# Substitutions in a minibinder against D,D-heptose 1,7-bisphosphate phosphatase

Target, D,D-heptose 1,7-bisphosphate phosphatase: MYKAFFLDRDGVINVDKSYVYKIEDFEFIDGVFATLKYIQSKGYKLFIITNQSGIGRGYYTIENFLELTSWMKAEFEKNEIKIEEVQYCPHAPEENCNCRKPKTGMIDNILKNYEIDLENSWFVGDKDSDIKCANSANIKNTVQVKSGQKFDENKSNAKYVLENIIELKKLV

Starting minibinder: QRYRLSEAERRELRDEFRRVMERKWRDFRRRNGRRDGPRRLRTRFENLLELMVRSGQFKSLEEALEVLRRVQERFVRRL

The predicted pose of the binder on its target:
Amino acid sequence: MYKAFFLDRDGVINVDKSYVYKIEDFEFIDGVFATLKYIQSKGYKLFIITNQSGIGRGYYTIENFLELTSWMKAEFEKNEIKIEEVQYCPHAPEENCNCRKPKTGMIDNILKNYEIDLENSWFVGDKDSDIKCANSANIKNTVQVKSGQKFDENKSNAKYVLENIIELKKLV
Amino acid sequence: QRYRLSEAERRELRDEFRRVMERKWRDFRRRNGRRDGPRRLRTRFENLLELMVRSGQFKSLEEALEVLRRVQERFVRRL
Repeated sequence: MYKAFFLDRDGVINVDKSYVYKIEDFEFIDGVFATLKYIQSKGYKLFIITNQSGIGRGYYTIENFLELTSWMKAEFEKNEIKIEEVQYCPHAPEENCNCRKPKTGMIDNILKNYEIDLENSWFVGDKDSDIKCANSANIKNTVQVKSGQKFDENKSNAKYVLENIIELKKLV
Repeated sequence: QRYRLSEAERRELRDEFRRVMERKWRDFRRRNGRRDGPRRLRTRFENLLELMVRSGQFKSLEEALEVLRRVQERFVRRL
């Protein structure tokens, strides 16, 4: 059974610029490589769980997303960081799919192929919907970061509220 | 509404992806030699394969194959 980090992309891994789909617009958050390398060295598998409604809204294509994500994974691999799997939801909110966070379909897909110790696993996101998704999936250690979309810190249901992903070194 | 391919459909997508990309890989190697460039391109192809097969947000195998065709065309333009 593996312990894992489930990570949102925008606002957690990369600077949130709304509908980032081009490599030249993708800016890694400062310190993310060192932080993920540290987390991996502690025995965690890394997964990315991302809503990509820009595809369903027609703002960019599935091909755009696949290309960017393939490049992003290769950049992590250059730094000896393995992203085990990237799950994405391409749907606009009105499509009522089962994969868009806060629904758990993307996590459920990972759990079909990996035996995960959810009690000792983490979910890191920036939105309330990320935390709701993690709680619904029974992921014990929930983190909401301030480095993405604004949220009311006093109403957060996350176990931890951090400025950004770098602060995880204090907890892990 | 189904948003995930079956295991059999994922296997078929994997096989078709490999056939297409192995042809592109051979052509690239023939034109450009064998080292550094090919390895980076192979890594990107393998990451694409994982994304399409494992993440499976397609309504049907037909939709997935159409996406594969468009992805292949984009990579050709980069070669």

All structures and binding changes described here were predicted by computation, not observed in experiments.

## 1. L48->F

The binder's L48, in helix 2, packed against the target's L66. Introducing L48->F was predicted to lower binding sharply, and the starting design remained the current lead. The variant had no reliable placement on the target, possibly because a rigid aromatic ring could not fit the space that leucine occupied.

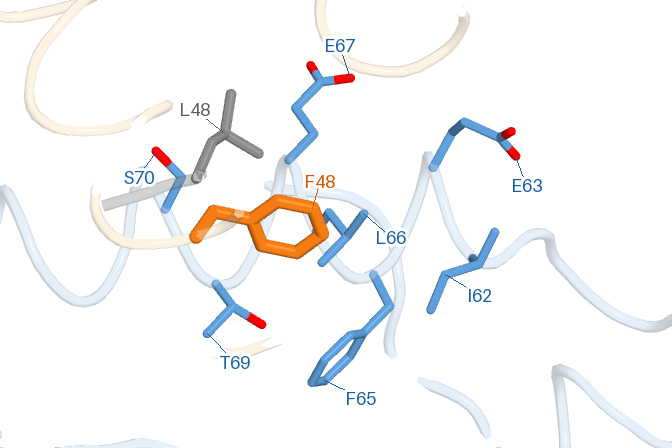
L48->F overlaid on the earlier pose near target L66 and S70, with the old side chain gray, the new one orange and target residues blue. In every panel, a dashed line is a polar contact in that particular model; the discussion ignores those that don't recur across predictions.

## 2. V67->Y

V67, in binder helix 3, rested on the target's I62. With V67->Y, the variant was a weaker predicted binder than the current lead and was set aside. It adopted a different pose, in which tyrosine packed against target P90, H91 and E95 and hydrogen-bonded to E95 and the P90 backbone. The ring was probably too large for the original arrangement, and its new contacts did not compensate.

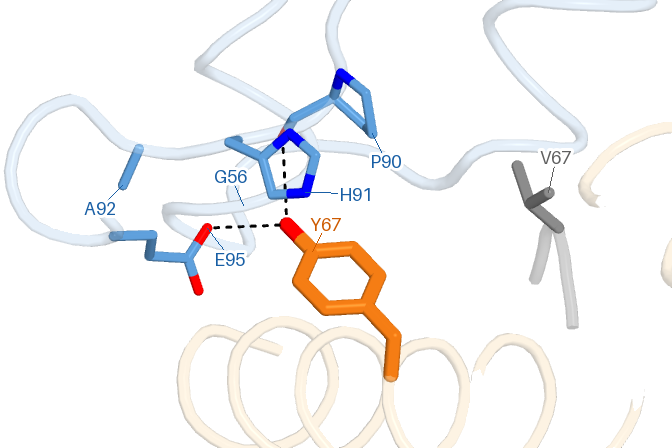
V67->Y near target P90, H91 and E95, with the old binder overlaid on the new pose.

## 3. R54->T

R54, in binder helix 2, packed and formed a salt bridge with target E85, and hydrogen-bonded to Y114 and, through its backbone, to Q87. The predicted effect of R54->T on binding was an improvement, and this variant became the current lead.

Threonine kept the E85 packing and the Q87 bond but gave up the salt bridge and the Y114 bond. Elsewhere, binder F58 gained contact with target I62, while binder T43 and R70 stopped packing on A74 and E63, respectively. These contacts did not clearly explain the gain, though a compact side chain may have settled more easily against the target's strand.

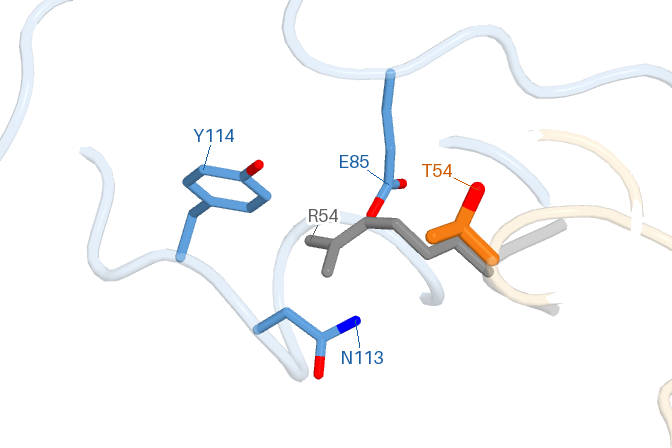
R54->T beside target E85, N113 and Y114.

## 4. V67->A

In the current lead, binder V67 packed against target E63. With V67->A, the binder ended up with far worse predicted binding and no dependable pose, so valine stayed. Alanine probably left too little surface for packing. Together with the tyrosine variant, this suggested a need for intermediate size.

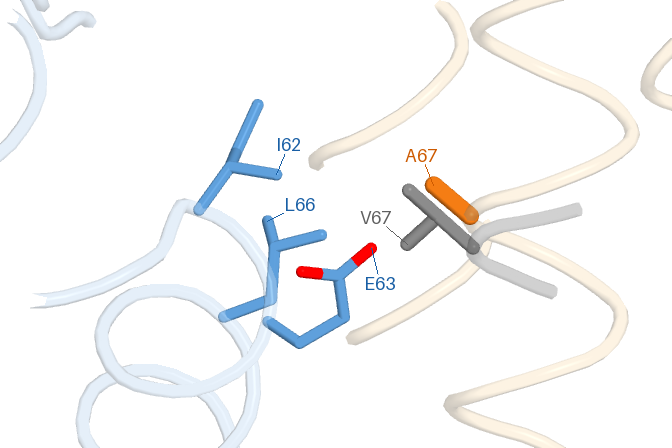
V67->A near target I62, E63 and L66.

## 5. L51->N and M52->Y

In binder helix 2, L51 lay against target L66, T69 and V86, and M52 also touched L66. Introducing L51->N and M52->Y was predicted to reduce binding greatly, and neither was kept. No convincing complex emerged. A polar amide on this largely nonpolar patch or a bulky ring beside L66 could have been responsible, but the pair did not separate these effects.

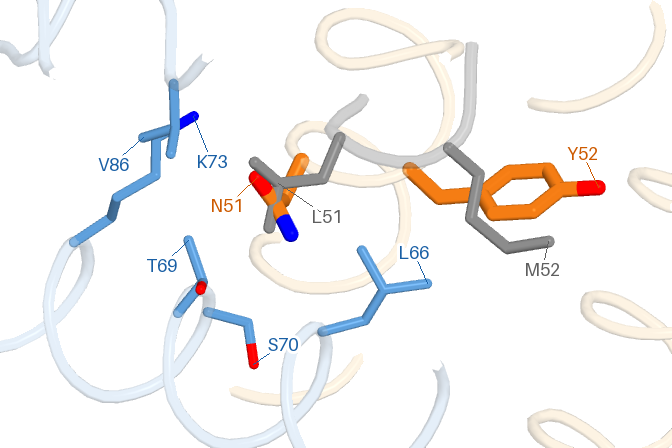
L51->N and M52->Y near target L66, T69 and V86.

## 6. V71->L

V71, in binder helix 3, packed against target E63. The V71->L variant was predicted to bind about as effectively as the current lead, which was retained. Leucine kept the E63 contact and also reached L66. The position apparently had room for a longer aliphatic side chain but gained little from it.

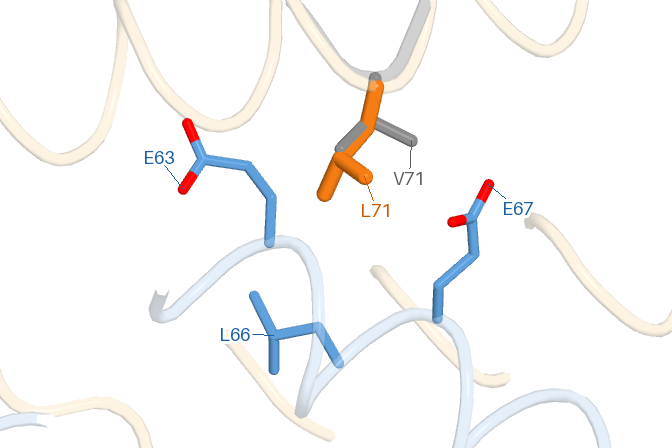
V71->L beside target E63, L66 and E67.

## 7. L48->G

Binder L48 still packed against target L66. Judged against the current lead, the predicted effect of L48->G was a large reduction in binding, so leucine stayed.

Glycine made a backbone hydrogen bond to target S70, but the L66 packing vanished. Binder R4 and N47 also lost their respective contacts with N109 and E77, although R70 regained packing on E63. Glycine likely left a cavity and loosened the helix. With phenylalanine also disfavored, the site appeared to need a side chain close to leucine in size and shape.

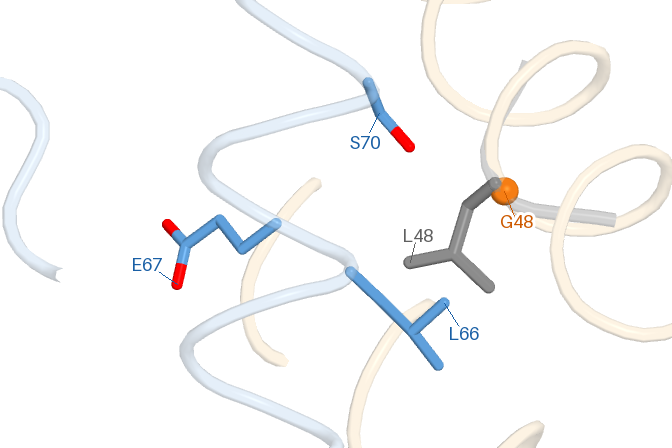
L48->G near target L66, E67 and S70.

## 8. R74->K

R74, in binder helix 3, formed a salt bridge with target E67. As for R74->K, the binder was expected to bind about as well as before, and the current lead stood. Lysine preserved the salt bridge, suggesting that the two positive side chains were interchangeable here.

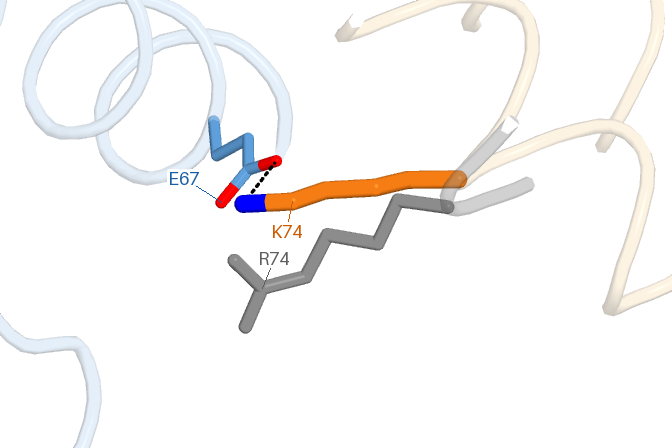
R74->K beside target E67.

## 9. N47->R and L51->Y

In binder helix 2, N47 packed on target S70 and hydrogen-bonded to E77, while L51 contacted L66, T69 and V86. Introducing N47->R and L51->Y lowered predicted binding steeply, and both were discarded. The variant could not be placed with confidence. Both substitutions added bulk to the same helical face, so either might have crowded the interface.

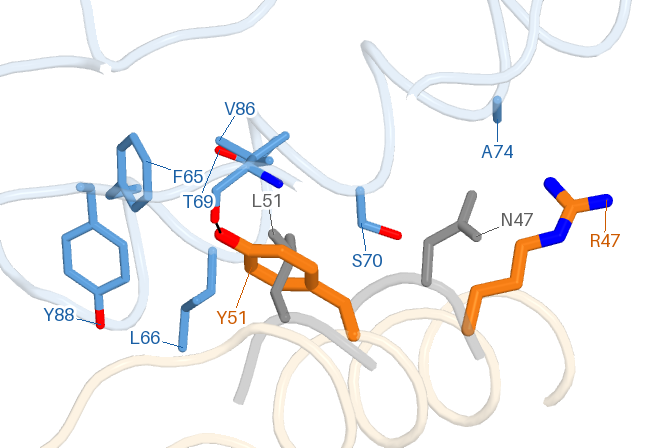
N47->R and L51->Y near target L66, T69, S70 and V86.

## 10. R2->K and R4->M

In the binder's N-terminal loop, R2 touched target I62 and made a backbone hydrogen bond to H91, while R4 packed on N109. The variant with R2->K and R4->M was about as effective a predicted binder as the current lead and did not replace it.

K2 had no persistent contact, and M4 only grazed N109. Binder Q57 gained packing and a backbone hydrogen bond with target Y88, while binder F58 left I62. The N-terminal contacts may have mattered little, or their loss may have been offset.

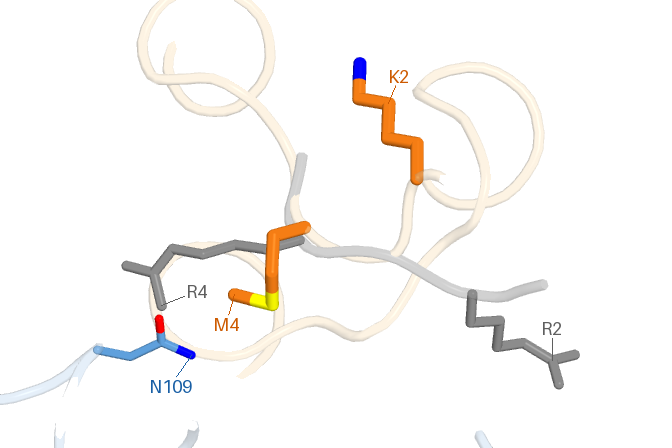
R2->K and R4->M with target N109, showing the old binder overlaid on the new pose.

## 11. N47->R and F58->A

Binder N47 contacted target S70 and E77, and F58, in the loop after helix 2, packed on target I62. The predicted effect of N47->R with F58->A was a severe reduction in binding, leaving the current lead in place. The pose was uncertain. The recurrence of arginine at 47 cast suspicion on it, but removing the F58 ring could also have disturbed the interface or the binder's fold.

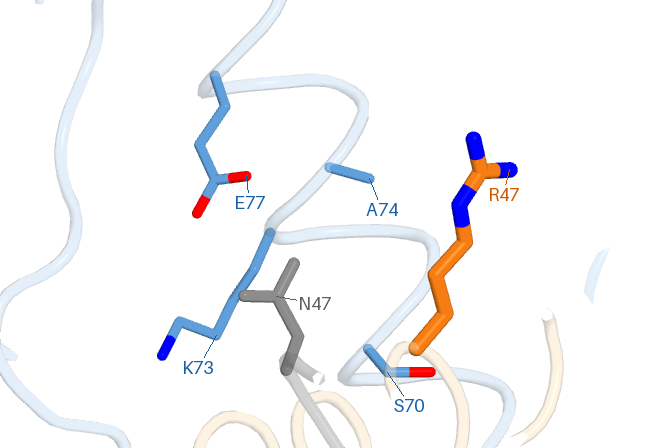
N47->R overlaid on the earlier pose near target S70, K73, A74 and E77.

## 12. L51->N and R70->M

Binder L51 packed on target L66, T69 and V86, and R70, in helix 3, formed a salt bridge with E63. With L51->N and R70->M, the binder ended up binding far worse in the prediction, and the pair was dropped. No trustworthy pose was found. As in variant 5, burying asparagine on a nonpolar patch was a plausible cause, although removal of the R70 charge may have contributed.

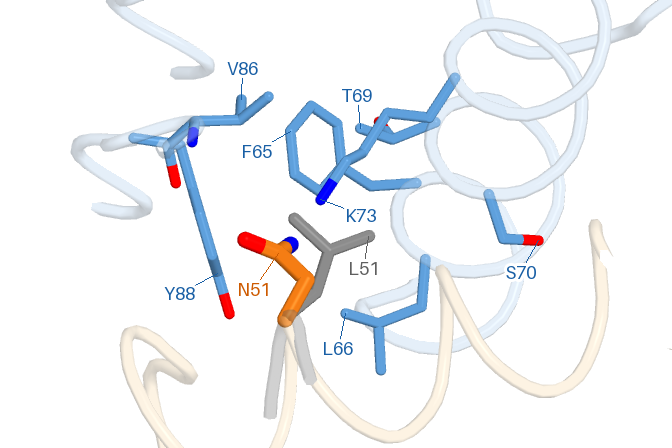
L51->N overlaid on the earlier pose near target L66, T69, V86 and Y88.

## 13. R74->M and F75->L

In binder helix 3, R74 paired with target E67, while F75 had no lasting target contact. Introducing R74->M and F75->L was predicted to raise binding, and both were carried into the current lead.

M74 packed against target E63 and E67, and L75 against E67. Binder T43 and R70 recovered their packing on A74 and E63, and the L48 backbone bonded to S70. Binder Q57 lost its Y88 bond and P90 packing, and F58 lost I62. Flexible nonpolar side chains lying along the glutamates' carbon stems may have outweighed the lost salt bridge, though neither substitution could be credited alone.

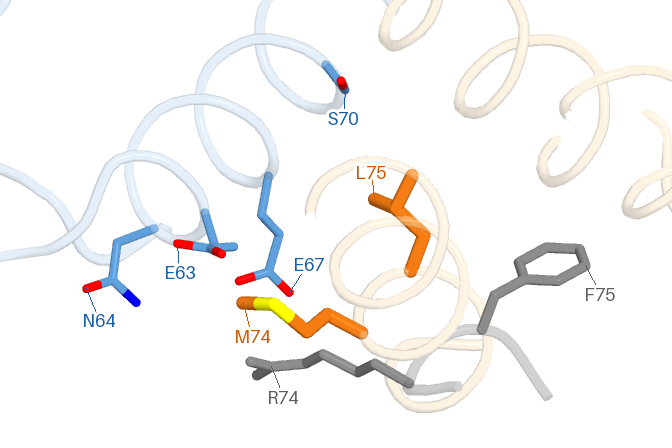
R74->M and F75->L near target E63, E67 and S70.

## 14. R44->Y and L51->I

In binder helix 2, R44 only brushed target S70, W71 and A74, while L51 packed on L66, T69 and V86. The variant carrying R44->Y and L51->I was a stronger predicted binder and became the current lead.

Y44 packed against target W71 and A74. I51 kept L66 and T69 and exchanged V86 for K73 and Y88, while binder S55 traded its hydrogen bond to the V86 backbone for one to Q87. The ring probably covered W71 better than arginine had, and isoleucine preserved the aliphatic character that asparagine and tyrosine lacked. Their separate contributions remained unknown.

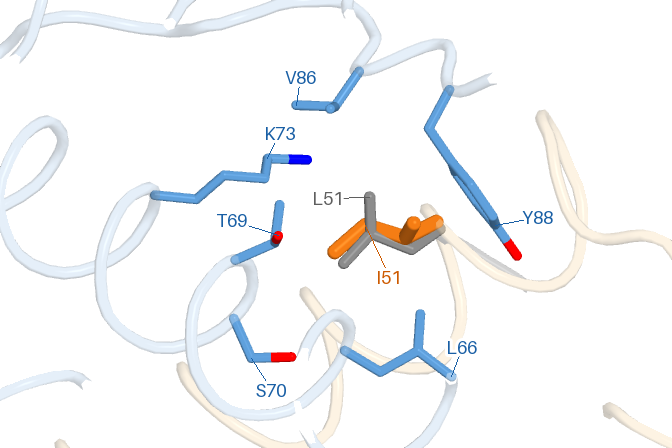
L51->I among target L66, T69, K73, V86 and Y88.

## 15. E12->R and Q57->H

E12, in binder helix 1, had no consistent target contact, and loop residue Q57 lightly touched target Y88, P90, H91 and C99. The predicted effect of E12->R with Q57->H was a reduction in binding, so neither was kept.

R12 likewise made no steady contact. H57 packed on Y88 and P90 and hydrogen-bonded to the Y88 backbone, while binder R4 lost target N109. These contacts did not readily explain the decline, and the charge reversal at 12 could not be ruled out.

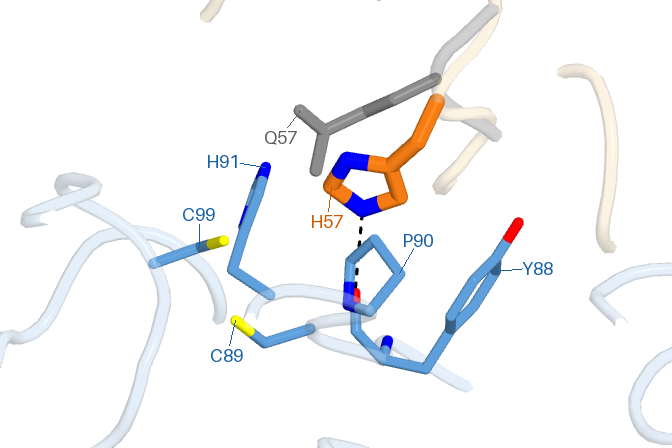
Q57->H beside target Y88, P90, H91 and C99.

## 16. D36->E

D36, in binder helix 2, made no regular contact with the target. As for D36->E, predicted binding ended up about where it had been, and the current lead was unchanged. Glutamate also stayed clear of the target, so lengthening the side chain while keeping its charge presumably mattered little.

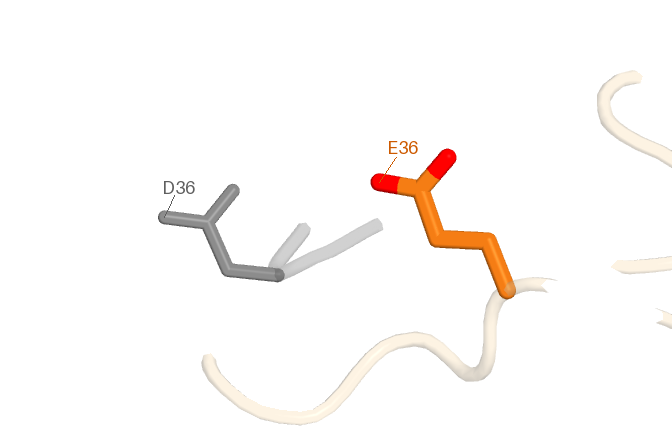
D36->E with the old binder overlaid on the new pose and no target residue close enough to draw.

## 17. R70->H

Binder R70 packed against target E63 and formed a salt bridge with it. Introducing R70->H was predicted to leave binding essentially intact, and the current lead was retained. Histidine kept the packing without the salt bridge, while binder V67 lost contact with target I62. The charge pair therefore seemed dispensable.

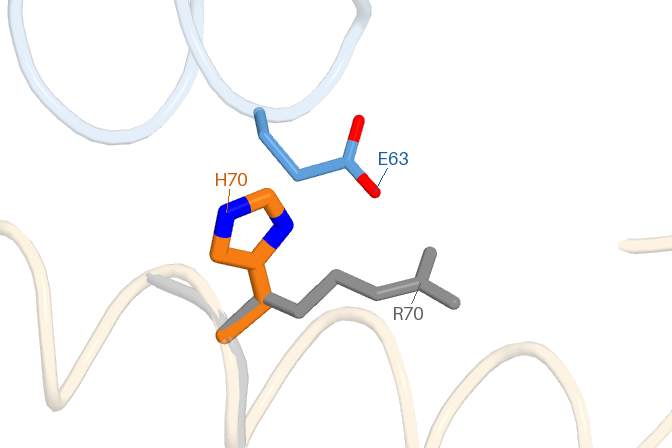
R70->H beside target E63.

## What the predictions favored

The best design was variant 14, which combined R44->Y, L51->I, R54->T, R74->M and F75->L. It had a confidently modelled interface and far better predicted binding than the starting design.

Final sequence: QRYRLSEAERRELRDEFRRVMERKWRDFRRRNGRRDGPRRLRTYFENLLEIMVTSGQFKSLEEALEVLRRVQEMLVRRL

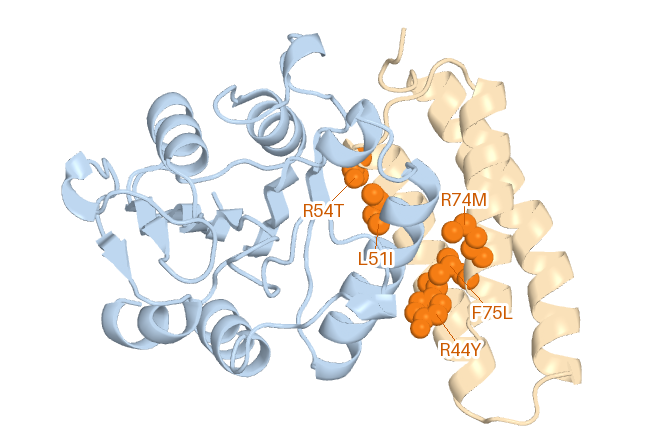
The final complex, with the target pale blue, the binder pale orange and side chains that differ from the start as orange spheres.

The predictions favored close nonpolar packing by binder helix 2 around target L66, with leucine at 48, isoleucine or leucine at 51, and the original M52. Tyrosine at 44, introduced together with I51, covered target W71 and A74. Small polar residues lined this patch: binder N47 bonded to the target's S70 backbone, while T54 and S55 met the strand from E85 to Y88.

Along helix 3, the predictions favored valine at 67, valine or leucine at 71, and methionine with leucine at 74 and 75, packed along target E63 and E67. Binder R78 formed salt bridges with E24 and E67 but was never varied. The salt bridges from positions 54, 70 and 74 could each be given up without a predicted penalty.

The clearest changes to avoid were phenylalanine or glycine at 48 and tyrosine or alanine at 67. Asparagine or tyrosine at 51 and arginine at 47 were also suspect, though tested only in pairs. Overall, the predictions favored side chains sized to fit the target's surface over added bulk or charge pairing alone.